# Nanobody substitutions against a lytic transglycosylase

The target is a lytic transglycosylase from Erythrobacteraceae.

Target sequence: MPITLSTALAALLLAPSAVPPEDAPAPITDLAQLPITEATAPRCAIAFAIVSQWQQEGDPRGQGWPDMQTGGAREFFVQAMAALMDAQRLDRSALLGVVARESERLQADGDDRIGAMMPACLSIKQAAGL

Starting nanobody sequence, numbered sequentially like the target: QVQLVESGGGLVQAGGSLRLSCTASGRQVEMTTRAWFRQAPGKEREFLATVVVNMAVVYYMDSVKGRFTISRDKGKNTVYLQMDSLKPEDTAVYYCTAGSMAVPDPDYWGQGTQVTVSS

The two are predicted to dock like this:
């Protein structure tokens, strides 16, 4: 019996699918669905990304914060996003949707919200060794 | 509602020291993050230092690290900023803030205290 991509794909599609338990939670679409303890690191990572973007664009809102390119913020972002994907079982597309939605929320009233959270976020990054 | 009052500002010669105080009053609110900012004329507001009370963690911006020290007095709901080796570029209005790490809530801000460092 020759093994080809078509026969392997057909066998996979015909195999009994593992139906998740009916009580398995649906993947989140919004960080607001999470407890604070789980949402804080991803929210901080998104805030760092926004500040980094402001700094790259020369936006005055990026002034007065550390240089996001040199302070371990990129590594913090990668770690926070990977942990969120694992904990919430998100694929890449779902993660991008969560990030986009939170980014819009953090910027809805402008820099006041990000400015309010940055001191705590910087402290959390430092405590993580970054 | 929480009110924050800064004090301890004034005129000081370059190389001198000042100690700012920020006392919280009003209804009891869990305030996990206390911070200092400053704003010089014609410039954007600048973050300086923070203490995360429940984690006993402090953070300093490089511009003030080694010269400024943030601390707190648990019994008085007071946060301090000890400012040493002051320079004319430290001239600004200094603000304290209080907030929570739980959700990006509106921060509480003091009205500010003027620090002027003469050359």
């Amino acid at each position: 019996m020759p093994i080809t991509l078509s026969t392997a794909l057909a066998a996979l599609l015909l195999a009994p699918s593992a139906v998740p338990p009916e009580d398995a939670p649906a993947p989140i679409t919004d960080l607001a669905q999470l407890p604070i303890t789980e949402a804080t690191a991803p929210r901080c990572a998104i805030a760092f990304a926004i500040v980094s973007q402001w700094q790259q664009e020369g936006d005055p809102r990026g002034q007065g914060w550390p240089d996001m390119q040199t302070g371990g913020a990129r590594e913090f972002f990668v770690q926070a996003m990977a942990a969120l994907m694992d904990a919430q079982r998100l694929d890449r597309s779902a993660l991008l949707g969560v990030v986009a939605r939170e980014s819009e929320r953090l910027q809805a009233d402008g820099d006041d919200r990000i400015g309010a959270m940055m001191p705590a976020c910087l402290s959390i990054k430092q405590a993580a060794g970054l | 509602q929480v009110q924050l009052v800064e004090s301890g500002g004034g005129l000081v010669q370059a190389g001198g020291s000042l100690r700012l105080s920020c006392t919280a009053s009003g209804r009891q609110v869990e305030m996990t993050t206390r911070a200092w900012f400053r704003q010089a004329p014609g410039k954007e507001r600048e973050f300086l230092a923070t203490v995360v009370v429940n984690m006993a963690v402090v953070y300093y911006m490089d511009s003030v690290k080694g010269r400024f020290t943030i601390s707190r007095d648990k019994g008085k709901n007071t946060v301090y900023l000890q400012m040493d080796s002051l320079k004319p570029e430290d001239t600004a209005v200094y603000y304290c803030t209080a907030g929570s790490m739980a959700v990006p809530d509106p921060d509480y801000w003091g009205q500010g205290t003027q620090v002027t460092v003469s050359s």

All structures and outcomes described here are computed predictions, not experimental measurements.

## 1. P104S

Binder Pro104, in CDR3, rests against target Arg113. The predicted consequence of P104S is greatly weakened binding relative to the starting design, which remains the current lead. The variant cannot be placed reliably on the target. Proline restricts its backbone, so serine may loosen the loop as well as alter the contact.

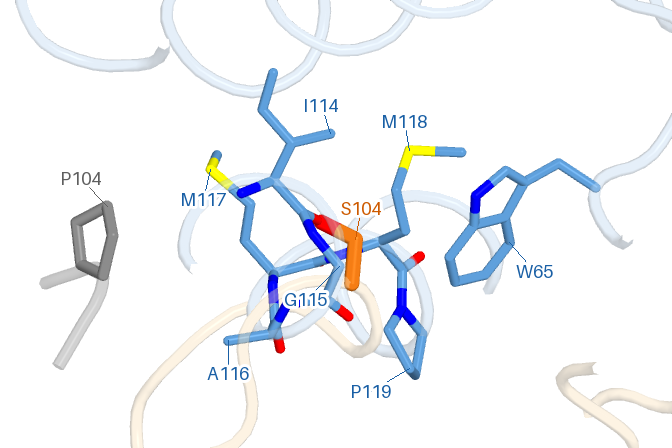
P104S overlaid on the earlier pose, with the old side chain gray, the new one orange and target residues, including Ala116 and Pro119, blue. Only one of the repeated predictions is pictured each time, with dashes for its possible hydrogen bonds; the text goes by what most predictions agree on, which may be fewer bonds.

## 2. V52A

Binder Val52, in CDR2, only grazes target Ser123. V52A is predicted to help binding, and the variant becomes the current lead. Ala52 still grazes Ser123, but binder Thr33 now reaches target Pro119, binder Glu44 meets target Gln63, and binder Phe47 forms a backbone-to-backbone hydrogen bond with target Gly64. Binder Val58 loses its backbone hydrogen bond to target Gln126. The smaller side chain may let the nanobody settle differently.

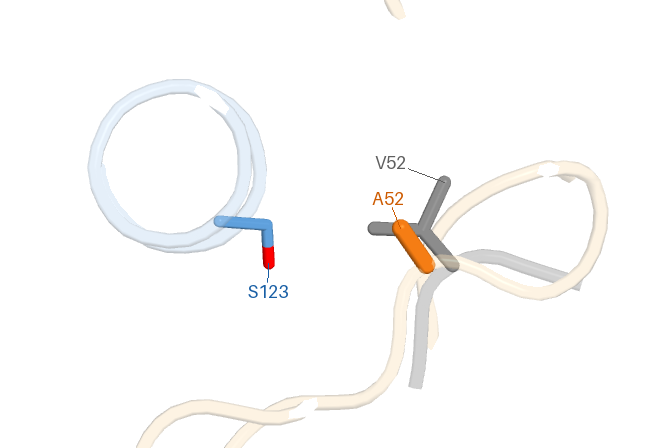
V52A beside target Ser123.

## 3. M101G

Binder Met101, in CDR3, lies against target Thr40, Cys44, Ala120 and Cys121. For the binder carrying M101G, predicted association is strongly disfavored relative to the current lead. No dependable pose emerges. Methionine's long, nonpolar side chain probably anchors the loop between target helices, which glycine cannot do.

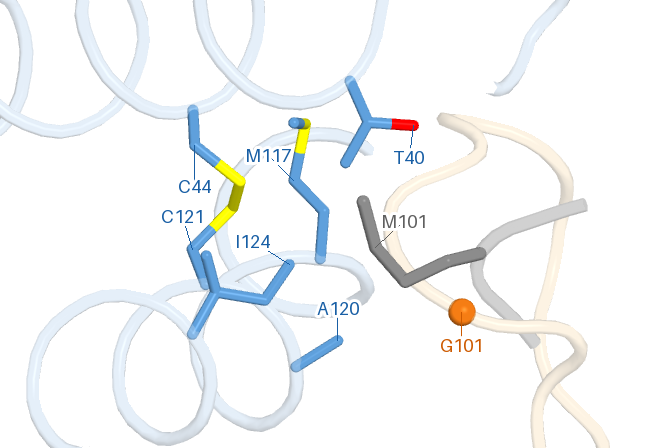
M101G with target Thr40, Cys44, Met117, Ala120, Cys121 and Ile124.

## 4. V29S

Binder Val29, in CDR1, has no consistent target contact. Given V29S, the binder is expected to bind worse than the current lead. Ser29 is likewise unengaged, and binder Glu44 and Phe47 lose their respective links to target Gln63 and Gly64. Any effect is presumably indirect, perhaps through loop shape.

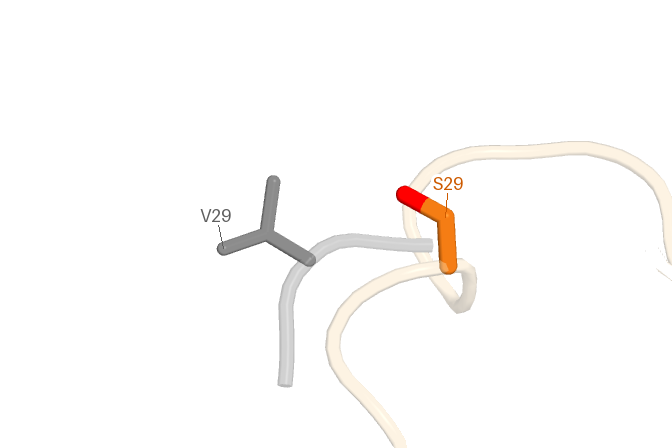
V29S with the old binder overlaid on the new pose and no target residue nearby.

## 5. T33N + G99L

Binder Thr33, in CDR1, touches target Pro119 and Ala120, while Gly99 in CDR3 has no stable partner. According to the structural model, T33N + G99L sharply decreases binding, and neither substitution is kept. Asn33 touches only Ala120, and Leu99 takes up Pro119. Among other shifts, binder Arg45 gains a salt bridge to target Asp112, while binder Met101 loses target Thr40. Leucine's bulk may displace CDR3, although the substitutions are not separated.

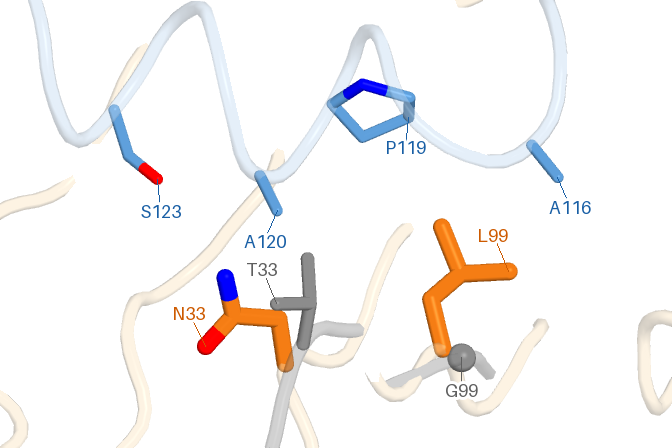
T33N + G99L with target Ala116, Pro119, Ala120 and Ser123.

## 6. N54S

Binder Asn54, in CDR2, does not steadily engage the target. Variant N54S gives a predicted affinity loss against the current lead. Ser54 finds no partner either. Binder Val58 regains its bond to target Gln126 and binder Ala102 meets target Ile36, while the links to target Gln63 and Gly64 disappear. These remote changes offer no clear explanation.

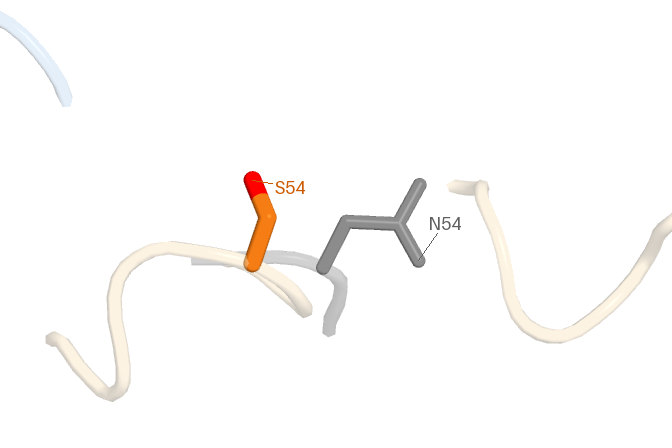
N54S, with no target residue close enough to show.

## 7. T33N + V57A + V58T

Binder Thr33 touches target Pro119 and Ala120; in CDR2, Val57 contacts target Ser123, Gln126 and Ala127, and Val58 brushes Gln126. The predicted consequence of T33N + V57A + V58T is strengthened binding, and all three are carried forward. Asn33 keeps Ala120 and hydrogen-bonds to Ser123, Ala57 releases Gln126, and Thr58 still brushes it. Binder Met101 gains target Arg43, while binder Glu44 leaves target Gln63. The amide's hydrogen bond, absent in variant 5, plausibly contributes, but no single substitution can be credited.

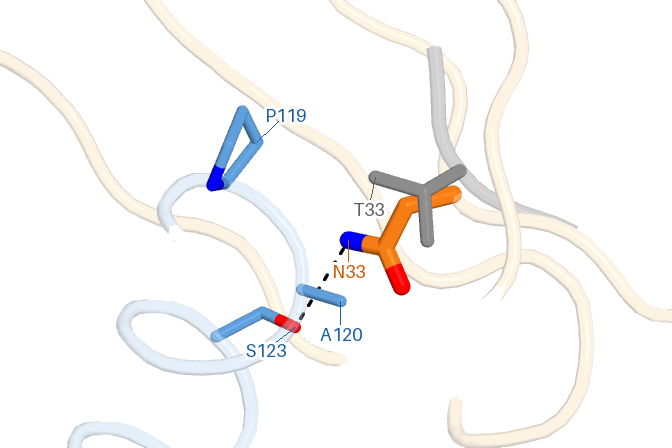
T33N with target Pro119, Ala120 and Ser123.

## 8. M55S

Binder Met55, in CDR2, makes no lasting target contact. M55S is predicted to hurt binding severely, so the current lead stands. The complex has no reliable arrangement, and contacts do not explain the loss. Methionine may support the loop's own structure.

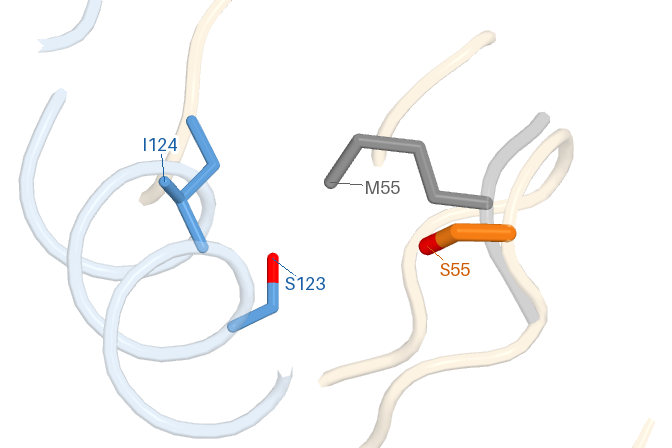
M55S overlaid on the earlier pose, with target Ser123 and Ile124.

## 9. A52P

Binder Ala52 lightly contacts target Ser123. With A52P, modelled association is heavily disfavored relative to the current lead. The binding geometry is left uncertain. Proline lacks a backbone amide hydrogen and tolerates few conformations, so it may distort CDR2.

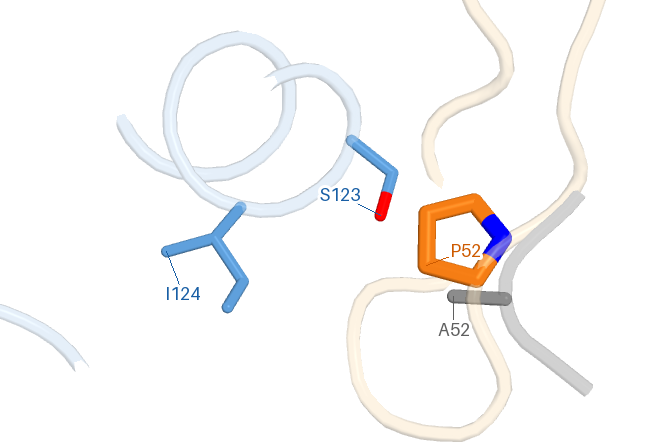
A52P overlaid on the earlier pose, beside target Ser123 and Ile124.

## 10. A35G + A52V + M55N

Binder Ala35 sits against target Pro119, binder Ala52 grazes target Ser123, and binder Met55 has no regular partner. Given A35G + A52V + M55N, the binder is expected to bind far worse than the current lead. No trustworthy pose results. Each substitution is suspect: glycine removes a contacting methyl group, valine reverses variant 2, and asparagine replaces a methionine already sensitive to a polar substitute.

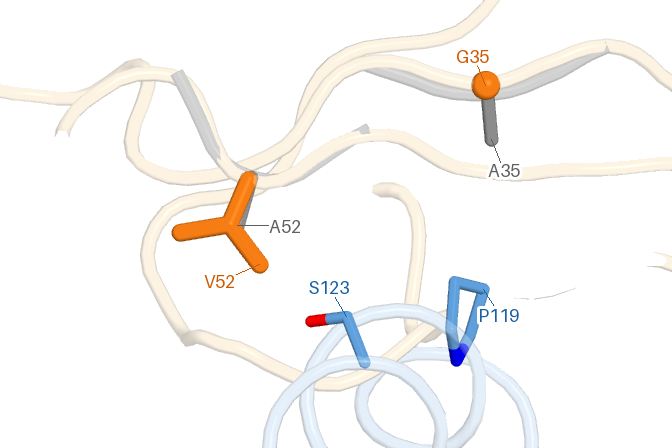
A35G + A52V overlaid on the earlier pose, with target Pro119 and Ser123.

## 11. N33D

Binder Asn33 touches target Ala120 and hydrogen-bonds to target Ser123. According to the structural model, N33D greatly decreases binding relative to the current lead. The variant has no well-defined placement. Aspartate is similar in shape, but its side chain cannot donate a hydrogen bond, and its charge is probably costly to bury here.

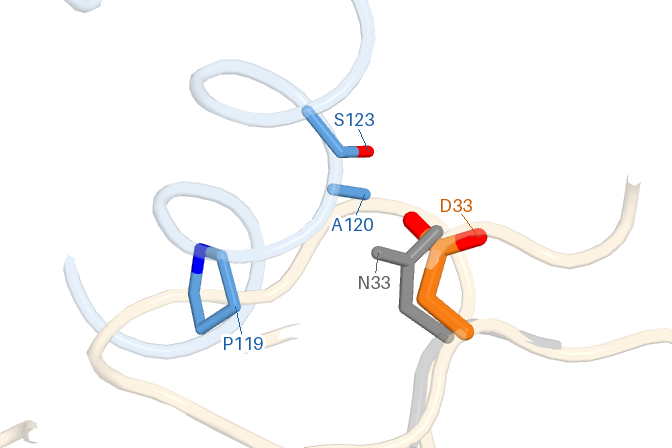
N33D overlaid on the earlier pose, with target Pro119, Ala120 and Ser123.

## 12. Y59W + A102V

Binder Tyr59, in CDR2, leans on target Pro66 and Leu122, while Ala102 in CDR3 skims target Ile36. Variant Y59W + A102V gives a large predicted affinity loss and is discarded. No convincing complex forms in the model. Both side chains grow, so crowding at either site is plausible.

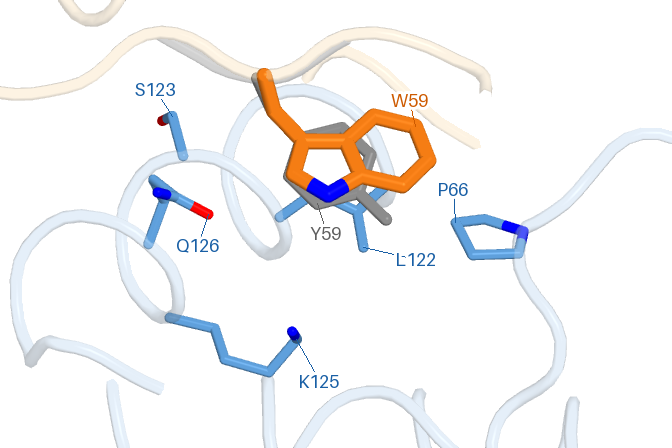
Y59W overlaid on the earlier pose, with target Pro66, Leu122, Ser123, Lys125 and Gln126.

## 13. N33L

Binder Asn33 contacts target Ala120 and bonds to target Ser123. The predicted consequence of N33L is much weaker binding than the current lead's. Leu33 touches target Pro119 and Ala120 without the hydrogen bond. Binder Met101 loses target Arg43 and Met117, while binder Thr58 gains a backbone bond to target Gln126. Nonpolar contact apparently cannot replace the amide's polar interaction.

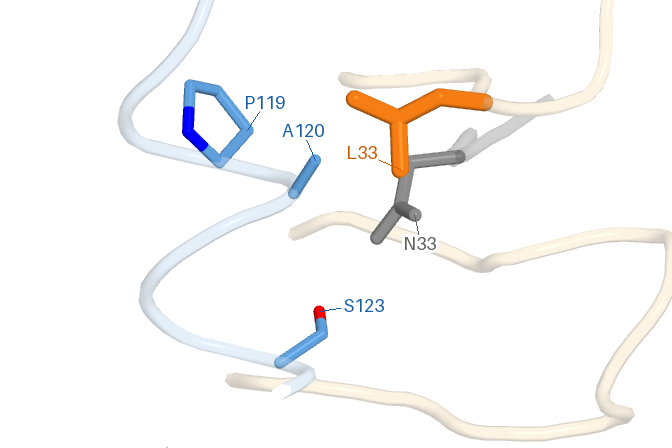
N33L with target Pro119, Ala120 and Ser123.

## 14. M31I

Binder Met31, in CDR1, has no persistent target contact. M31I is predicted to help binding, making this variant the current lead. Ile31 also lacks a partner, but binder Val103 now rests on target Arg113. The branched side chain may influence loop organization, although the contacts reveal no direct cause.

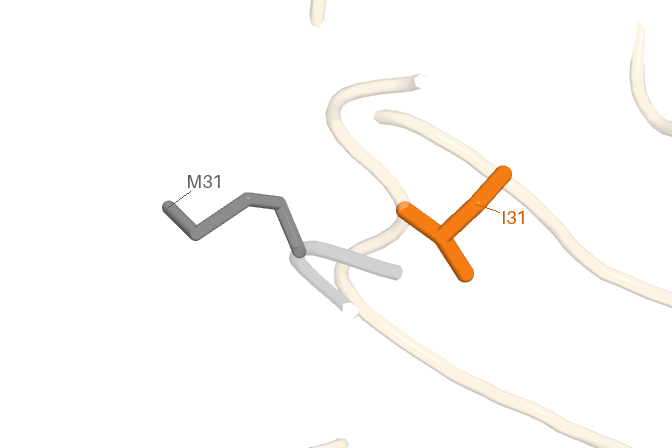
M31I with the old binder overlaid on the new pose and no target residue in range.

## 15. T50Y + V103E

Binder Thr50, in CDR2, touches target Pro119, and Val103 in CDR3 touches target Arg113. For the binder carrying T50Y + V103E, predicted association is strongly disfavored relative to the current lead. Tyr50 spreads across target Pro119, Ala120 and Ser123, while binder Asn33 loses Ala120 and Ser123 and binder Ala35 loses Pro119. Glu103 has no stable contact, despite a charge complementary to arginine. The aromatic ring may displace its neighbors, but either substitution could be responsible.

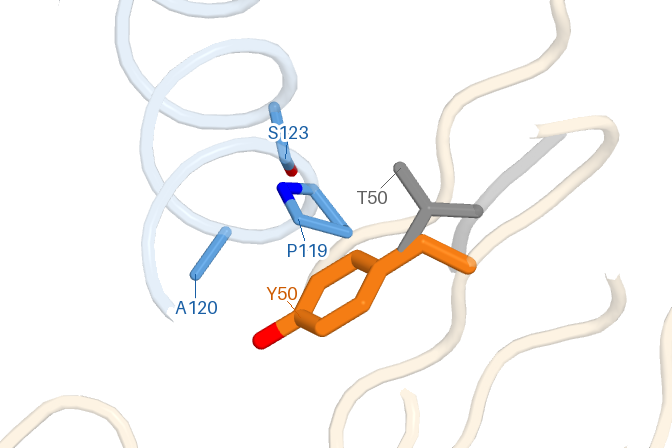
T50Y with target Pro119, Ala120 and Ser123.

## 16. V53W + D105G

Neither binder Val53, in CDR2, nor Asp105, in CDR3, consistently contacts the target. Given V53W + D105G, the binder is expected to bind better, and both substitutions are kept. Trp53 remains unengaged, whereas binder Gly105 and Ser100 form backbone hydrogen bonds to target Arg113. Binder Met101 adds one to target Arg43, and binder Tyr59 gains target Ser123. Glycine's flexibility may let CDR3 fit around the arginines, although a contribution from tryptophan cannot be excluded.

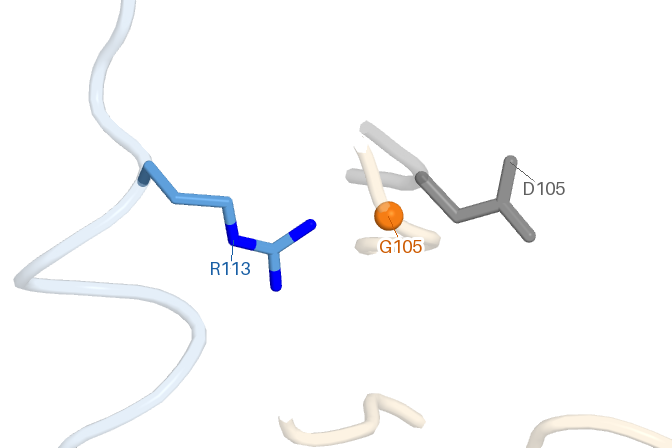
D105G beside target Arg113.

## Final design and predicted preferences

The best design is variant 16, carrying M31I + T33N + V52A + V53W + V57A + V58T + D105G. It is predicted to bind far better than the starting nanobody, with a confidently modelled interface.

Final sequence: QVQLVESGGGLVQAGGSLRLSCTASGRQVEITNRAWFRQAPGKEREFLATVAWNMAATYYMDSVKGRFTISRDKGKNTVYLQMDSLKPEDTAVYYCTAGSMAVPGPDYWGQGTQVTVSS

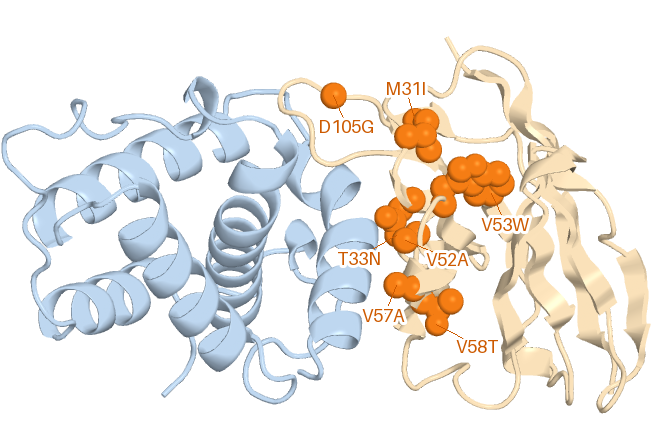
The final complex, with the target pale blue, the binder pale orange and side chains that differ from the start as orange spheres.

The predictions favor a largely nonpolar surface over target Trp65, Pro66, Pro119 and Leu122, supplied by binder Phe37, Phe47, Tyr59 and Met61, with compact Ala35 and Thr50 against Pro119. They also favor a neutral amide at binder position 33, bonded to target Ser123, and small alanine at binder position 52.

In CDR3, they favor long, hydrophobic Met101 between the target helices, Val103 against target Arg43, Arg105, Leu106 and Arg113, and backbone hydrogen bonds to those arginines, possibly eased by binder Gly105.

They disfavor aspartate or leucine at binder position 33, proline at 52, and loss of Met101's side chain or Pro104's ring. Added bulk at 50, 59, 99 or 102 and glutamate at 103 also fare poorly, though only tested in combinations. Serine at 29, 54 or 55 lowers predicted binding, so positions without target contacts are not necessarily free to change.